# Mutating a minibinder against a Pseudomonas transmembrane protein

The target is a transmembrane protein from Pseudomonas, or possibly one domain of it: MPLRIPGLVLSATLMFGALSFYSFIDNLSVRRPAVIELSDSRQYIVERVDFPSLFFGEDFSYLRVTDQDAPKYIYRSPLYPTRLLLLQVNEGEGRVSVPNIDFLTAEKIFVFHDRRWMDHAMNYFVSNTPYVVESLGEGER

The starting binder: GLHIRIFIFPFEEDGEDLYLLLIIVKYEDENGNPDPIFIAVLVPADDDEEVREIIYDIIDEIIDYFNN

Computed backbone of the complex, before any changes:
Amino acid sequence: MPLRIPGLVLSATLMFGALSFYSFIDNLSVRRPAVIELSDSRQYIVERVDFPSLFFGEDFSYLRVTDQDAPKYIYRSPLYPTRLLLLQVNEGEGRVSVPNIDFLTAEKIFVFHDRRWMDHAMNYFVSNTPYVVESLGEGER
Amino acid sequence: GLHIRIFIFPFEEDGEDLYLLLIIVKYEDENGNPDPIFIAVLVPADDDEEVREIIYDIIDEIIDYFNN
Repeated sequence: MPLRIPGLVLSATLMFGALSFYSFIDNLSVRRPAVIELSDSRQYIVERVDFPSLFFGEDFSYLRVTDQDAPKYIYRSPLYPTRLLLLQVNEGEGRVSVPNIDFLTAEKIFVFHDRRWMDHAMNYFVSNTPYVVESLGEGER
Repeated sequence: GLHIRIFIFPFEEDGEDLYLLLIIVKYEDENGNPDPIFIAVLVPADDDEEVREIIYDIIDEIIDYFNN
């Protein structure tokens, strides 16, 4: 029975899966945060949002940054381990920062300061914002 | 400066989705560290997007209070 799915049924299934995936990705901008904090200037709201993960053994979260002067566009960071993502927001010198992650407010990019961080393939979809990893110089590879 | 931090805890009671918001507000003036204000609010909401909208409205109201 399942081994001989007609080509039309297979195509419809793939289209439905693609649409469901896009809907899931679009929802990442509006999902309930676990923790939210206003920046010192009152211009930026930073959220930690727990990612619904299929990975066993470790939970991941992402940051959302909202510029209250232009709140329709919501900046999402790549995934970062939940246990290391402390939402303690500091603002200064054109940055809105939590430990290990800066958001450059003029450039609209995320900067990671954690050499142990490993980029996940899902970050192609989870992050809607350019990001870079900085260490003590691009360091040893 | 004005510091607002909100923790969001979901739970269900009698078939209703409820969210506990633990709100911590601290306003530091130039003369010292004022005592923080702790607010616990229980809000019903149908989905995550509504919860987020309510939270942003609360933040705006707190900001307005300290701006006036």

Every structure and binding verdict here comes from computed predictions, and none from measurement.

## Design 1: D48→Y

D48, on the binder's helix, lies against target R31 and R32, forming a salt bridge with R32 and a hydrogen bond to its backbone. Is D48→Y a help, a hindrance or neither for predicted binding?

A hindrance, so the starting binder remains the incumbent. Y48 rests on target R32 and P33 but makes neither polar interaction. An aromatic ring seems a poor substitute for a negative charge beside this arginine.

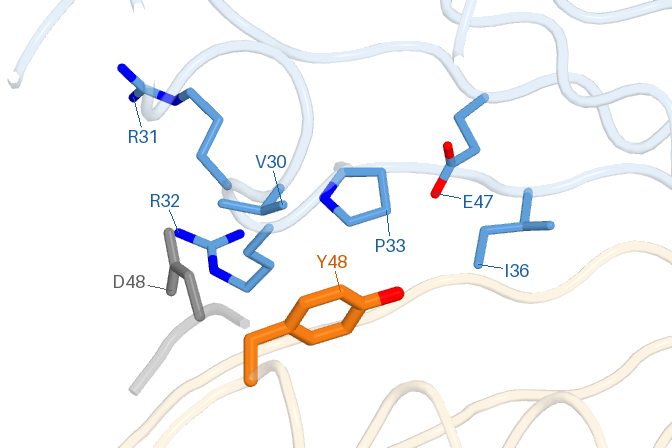
D48→Y, with the old side chain gray, the new one orange and target residues, including R31, R32 and P33, blue. In every panel, a dashed line is a polar contact in that particular model; the text follows the consensus of the predictions, so the two can differ.

## Design 2: V51→W

The binder's helix residue V51 sits against target R32. Does V51→W cost anything in predicted binding?

Yes, a great deal. W51 touches target R32, P33 and I36 and hydrogen-bonds to the V30 backbone, but binder P10 loses contact with R32, and binder D48 loses its hydrogen bond there. The bulky indole probably disturbs its neighbors' fit.

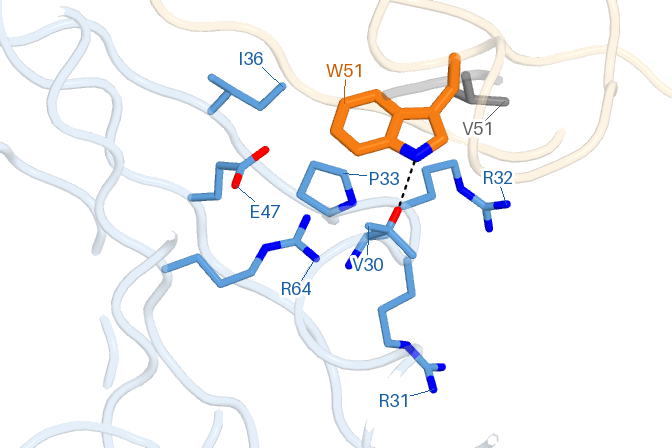
V51→W beside target V30, R32, P33 and I36.

## Design 3: I6→K

I6, in the binder's first strand, meets target I36 through both backbone hydrogen bonding and packing. Which is predicted to bind more tightly, the I6→K variant or the incumbent?

The incumbent, by far. The variant cannot be placed reliably on the target. Lysine likely brings an unpaired charge into a hydrophobic spot where the strands join.

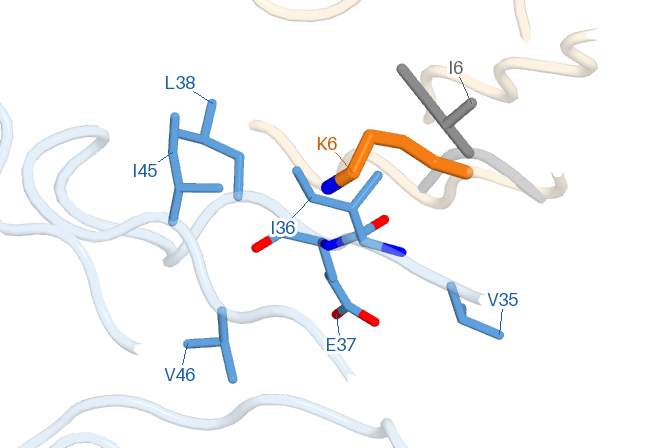
I6→K laid onto the incumbent's pose, near target I36, L38 and I45.

## Design 4: R52→D

From the binder's helix, R52 touches target V30, forms a salt bridge with E47 and hydrogen-bonds to T66, while lying near the like-charged R64. Does R52→D help predicted binding, hinder it or do neither?

It hinders it severely, leaving no dependable bound structure. Aspartate is probably too short to keep those contacts and may repel target E47, outweighing any relief near R64.

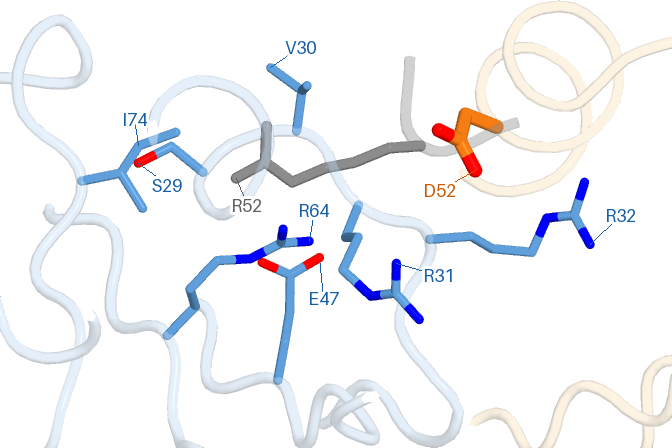
R52→D with target V30, E47 and R64.

## Design 5: I8→M, P10→D, Y27→N, V51→F

Binder I8 pairs with the backbone of target A34 and contacts R32, P33 and A34. Binder P10 and V51 also lean on R32, while Y27, in the binder's second strand, grazes target R42. Is any predicted binding lost with I8→M, P10→D, Y27→N and V51→F?

Yes, a large amount, and the binder's position becomes uncertain. Crowding by F51 would fit the tryptophan result, but no mutation can be blamed individually.

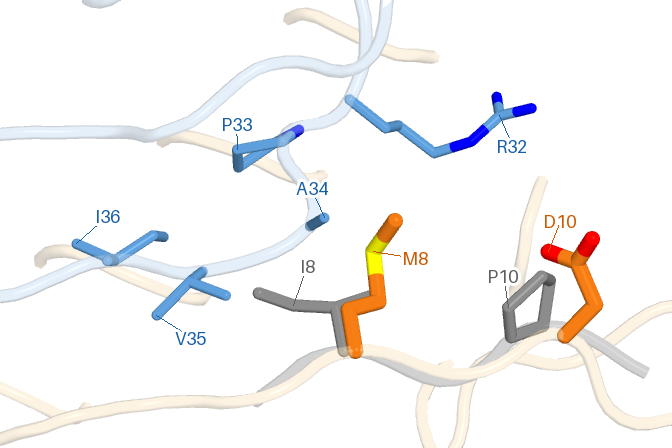
I8→M and P10→D near target R32, P33 and A34.

## Design 6: L2→H, I6→V, F7→V, E49→M

Along the binder's first strand, L2, I6 and F7 touch target R42, I36 and V35 respectively, and on its helix E49 touches target V30. Compare the incumbent with a variant carrying L2→H, I6→V, F7→V and E49→M: which has the tighter modelled binding?

The incumbent does. H2 hydrogen-bonds to target R42 and M49 still meets V30, but V6 keeps only its backbone pairing with I36, and V7 merely brushes A34 and V35. Binder I59 also loses I36, and binder Y56 its hydrogen bond to target T66. Thinner packing around I36 may contribute, though the effects cannot be separated.

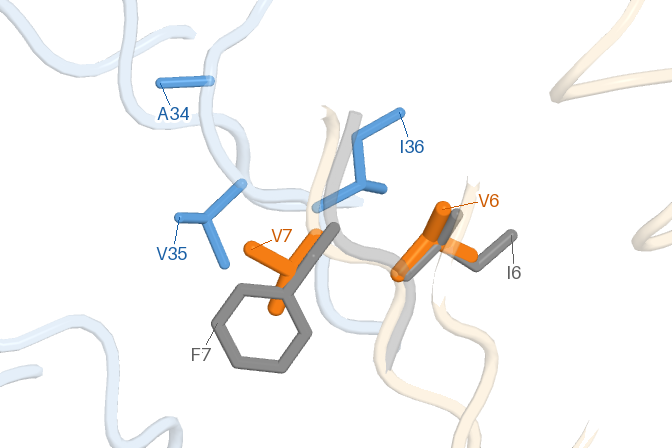
I6→V and F7→V opposite target A34, V35 and I36.

## Design 7: H3→R, R52→E, Y56→S, I59→V

Binder H3 hydrogen-bonds to target D40. On the binder's helix, R52 and Y56 make polar contacts with target E47 and T66, while Y56 and I59 cover target I36 and I45. What is the predicted verdict on H3→R, R52→E, Y56→S and I59→V: help, hindrance or neither?

A major hindrance, with no trustworthy placement of the binder. Plausibly E52 repels target E47 while the smaller S56 and V59 leave hydrophobic surface uncovered, but each mutation's share is unknown.

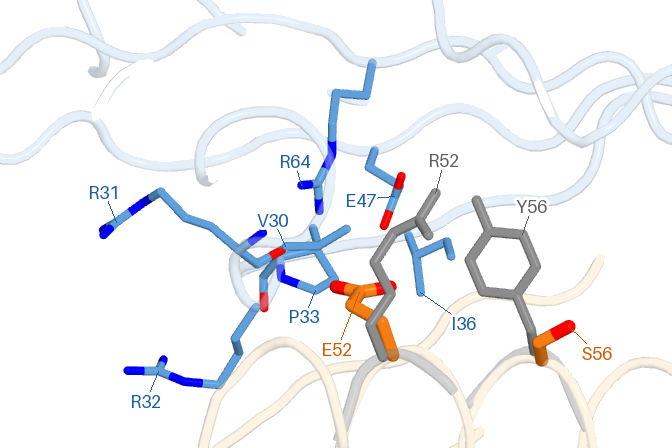
R52→E and Y56→S laid onto the incumbent's pose, near target I36, E47 and R64.

## Design 8: R5→E, E49→N, V51→K, F66→M

R5, in the binder's first strand, forms a salt bridge with target E37. On the binder's helix, E49 touches target V30, V51 touches target R32, and F66 has no lasting contact. Do R5→E, E49→N, V51→K and F66→M carry a cost in computed binding?

Yes, a heavy one, and no reliable complex emerges. Repulsion is a possible cause, since E5 would face target E37 and K51 would sit by target R32, although neither is tested alone.

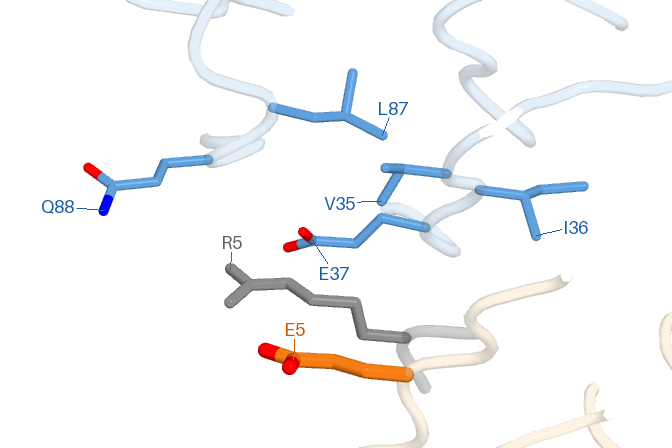
R5→E laid onto the incumbent's pose, near target V35, E37 and L87.

## Design 9: R5→Y, I8→T, D48→E, Y56→E

Binder R5 and D48 pair with the charges of target E37 and R32. Binder I8 lies along target R32 to A34, and binder Y56 spans target I36, I45, E47 and T66. After R5→Y, I8→T, D48→E and Y56→E, is the variant or the incumbent expected to bind more tightly?

The incumbent, by a wide margin. The variant's pose is too uncertain to read contacts from. Likely liabilities include removing the positive charge opposite target E37 and replacing a ring with an acid beside target E47.

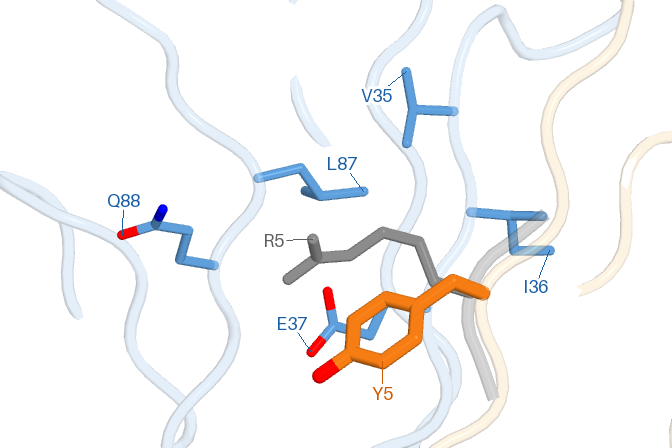
R5→Y laid onto the incumbent's pose, near target V35, E37 and L87.

## Design 10: R5→K, Y27→R, R52→Q, D60→E

Binder R5 and R52 form salt bridges with target E37 and E47, whereas binder Y27 and D60 only skim target R42 and Q68. Do R5→K, Y27→R, R52→Q and D60→E help, hinder or leave predicted binding alone?

They hinder it. K5 keeps the salt bridge and hydrogen-bonds to the backbone of target L87, while R27 and E60 make no stable contact. Q52 manages only a hydrogen bond to target E47, and binder Y56 loses its packing against I36 and E47 and its hydrogen bond to T66. The weakened helix contacts are the likeliest explanation.

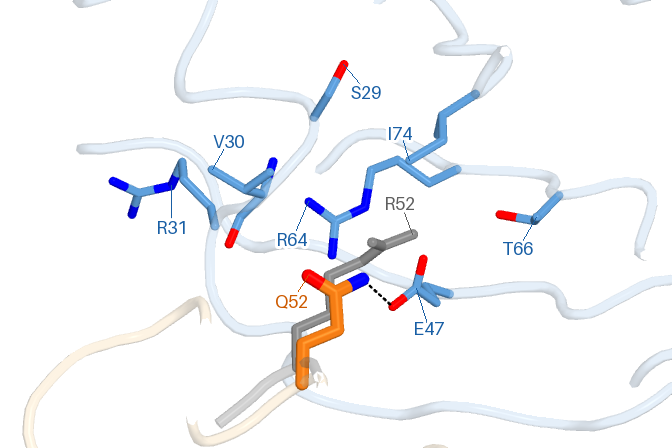
R52→Q among target V30, E47, R64 and T66.

## Design 11: F7→E

F7, in the binder's first strand, rests against target V35. Does F7→E cost any predicted binding?

No, predicted binding improves, and this design becomes the incumbent. E7 still touches V35, binder R5 now does too, and binder I55 reaches target P33. Glutamate forms no salt bridge with the target, so the contacts explain little. Perhaps a polar side chain better suits a partly exposed position.

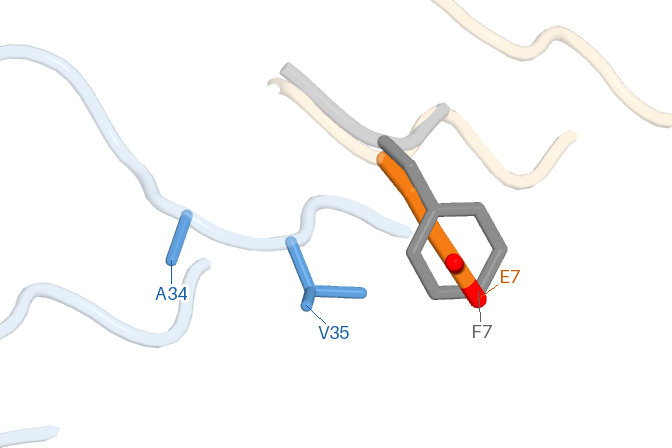
F7→E beside target A34 and V35.

## Design 12: I8→V

Binder I8 lies against target R32, P33 and A34 and pairs with the A34 backbone. Set the I8→V variant beside the incumbent: which is modelled to bind more tightly?

Neither; they look equivalent, and the incumbent stays. V8 gives up R32 but keeps P33, A34 and the backbone pairing, which suggests that isoleucine's extra carbon is dispensable.

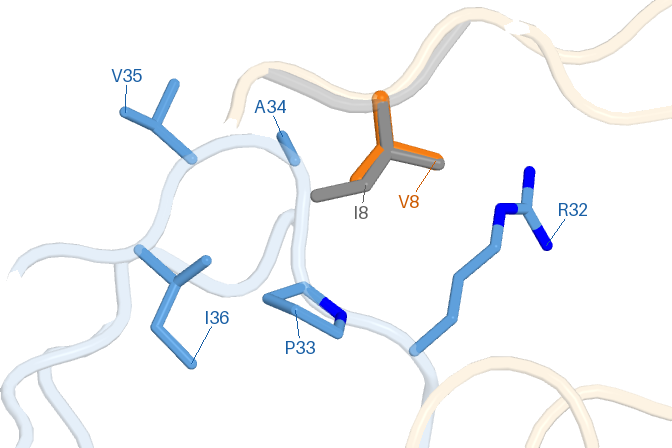
I8→V beside target R32, P33 and A34.

## Design 13: E7→L

The binder's E7 touches target V35. Is E7→L a help, a hindrance or neither for expected binding?

A hindrance, so E7 stays. L7 touches V35 as well, leaving the difference unexplained by contacts. Because phenylalanine and leucine both trail glutamate, polarity or negative charge appears to matter more here than hydrophobic surface.

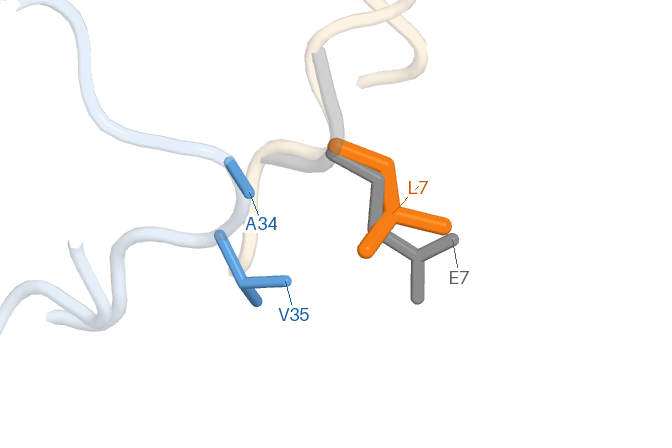
E7→L beside target A34 and V35.

## Design 14: H3→S

H3, in the binder's first strand, hydrogen-bonds to target D40 in the starting design but has no persistent contact in the incumbent. Does H3→S sacrifice any predicted binding?

No, it holds about level, and the incumbent keeps H3. S3 likewise finds no lasting partner, so this side chain probably contributes little.

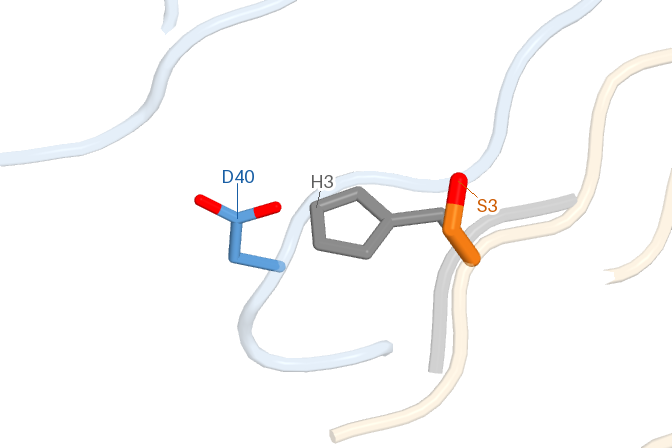
H3→S near target D40.

## Design 15: I8→V, F11→E, E16→K, N67→D

Binder I8 contacts target R32 to A34, while F11 and E16, in the binder's first and second strands, have no consistent target contact. N67, near the end of its helix, hydrogen-bonds to target R42. Which is predicted to bind more tightly, the incumbent or the variant with I8→V, F11→E, E16→K and N67→D?

The variant, which becomes the incumbent with all four mutations. D67 forms a salt bridge with target R42, V8 keeps P33 and A34, and E11 and K16 remain without steady partners. Since I8→V alone is neutral, the new charge pair is a plausible cause, but indirect effects of E11 and K16 cannot be excluded.

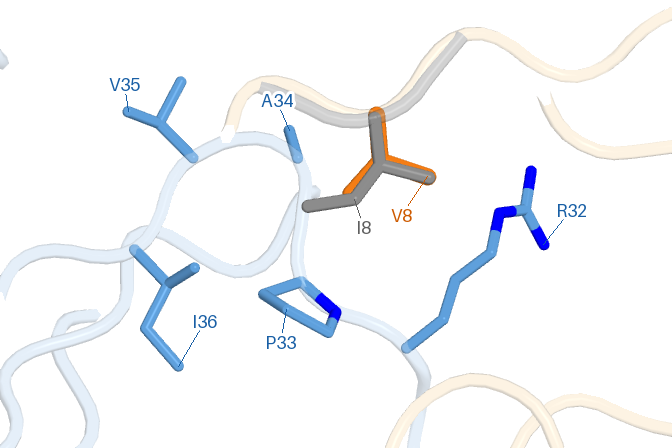
I8→V with target R32, P33 and A34.

## Design 16: D60→I

D60, on the binder's helix, makes only glancing contact with target Q68. Does D60→I help computed binding, hinder it or do neither?

Neither, really, so D60 is retained. I60 is just as loosely engaged with Q68, and although binder Y56 gains packing against target T66, no clear benefit follows. The position seems peripheral.

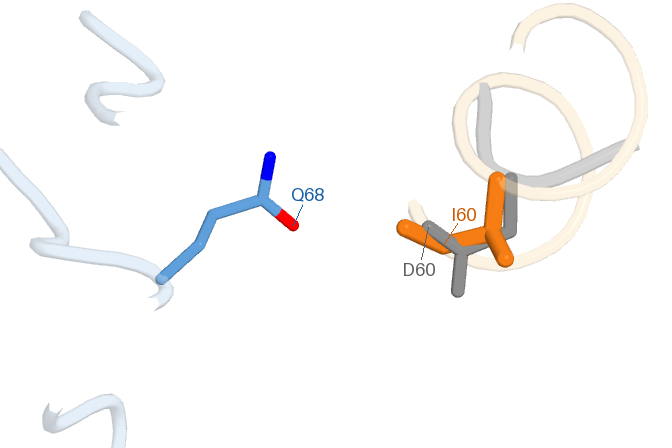
D60→I near target Q68.

## Design 17: E49→L

The binder's helix residue E49 lies against target V30. Is there a price in predicted binding for E49→L?

No, it stays about the same, and the incumbent stands. L49 keeps the V30 contact, and binder V8 picks up target R32. The V30 contact apparently needs no charge, since the carbons of either side chain can supply it.

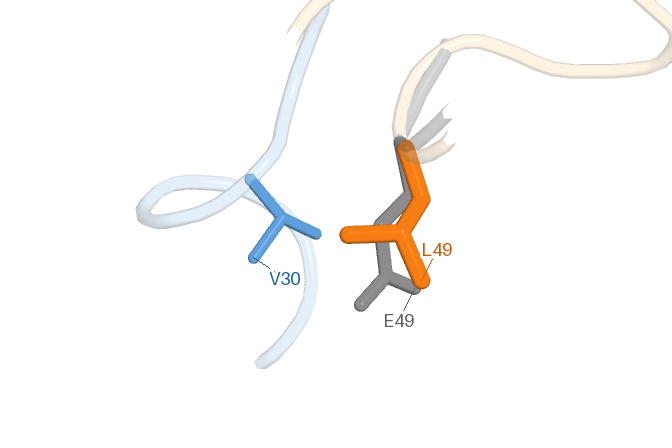
E49→L beside target V30.

## What the target wants from a binder

The best design carries F7→E, I8→V, F11→E, E16→K and N67→D. Its interface is modelled with confidence, and its predicted binding is far better than the starting binder's.

Its sequence: GLHIRIEVFPEEEDGKDLYLLLIIVKYEDENGNPDPIFIAVLVPADDDEEVREIIYDIIDEIIDYFDN

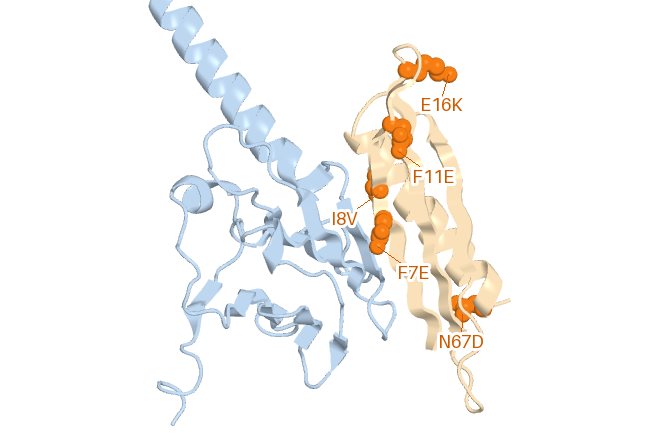
The whole final complex, with the target pale blue, the binder pale orange and side chains that differ from the start as orange spheres.

The predictions favor a binder strand whose I4, I6 and V8 pair with the backbone of target L38, I36 and A34. Branched hydrophobic side chains suit these positions, with isoleucine or valine equally acceptable at 8. From the binder's helix, I55, Y56, I59 and I63 cover the patch formed by target I36, L38 and I45, and the tyrosine adds hydrogen bonds to target E47 and T66.

Around this core, they favor complementary charges: positive at binder 5 and 52, facing target E37 and E47, and negative at binder 48 and probably 67, facing target R32 and R42. Glutamate is preferred at binder 7, while positions 3, 49 and 60 tolerate the single mutations tried.

They disfavor lysine at binder 6, a large aromatic at 51, an acid at 52 and tyrosine in place of the acid at 48. Replacing Y56 or removing the positive charge at 5 also looks risky, though that evidence comes only from combined mutations.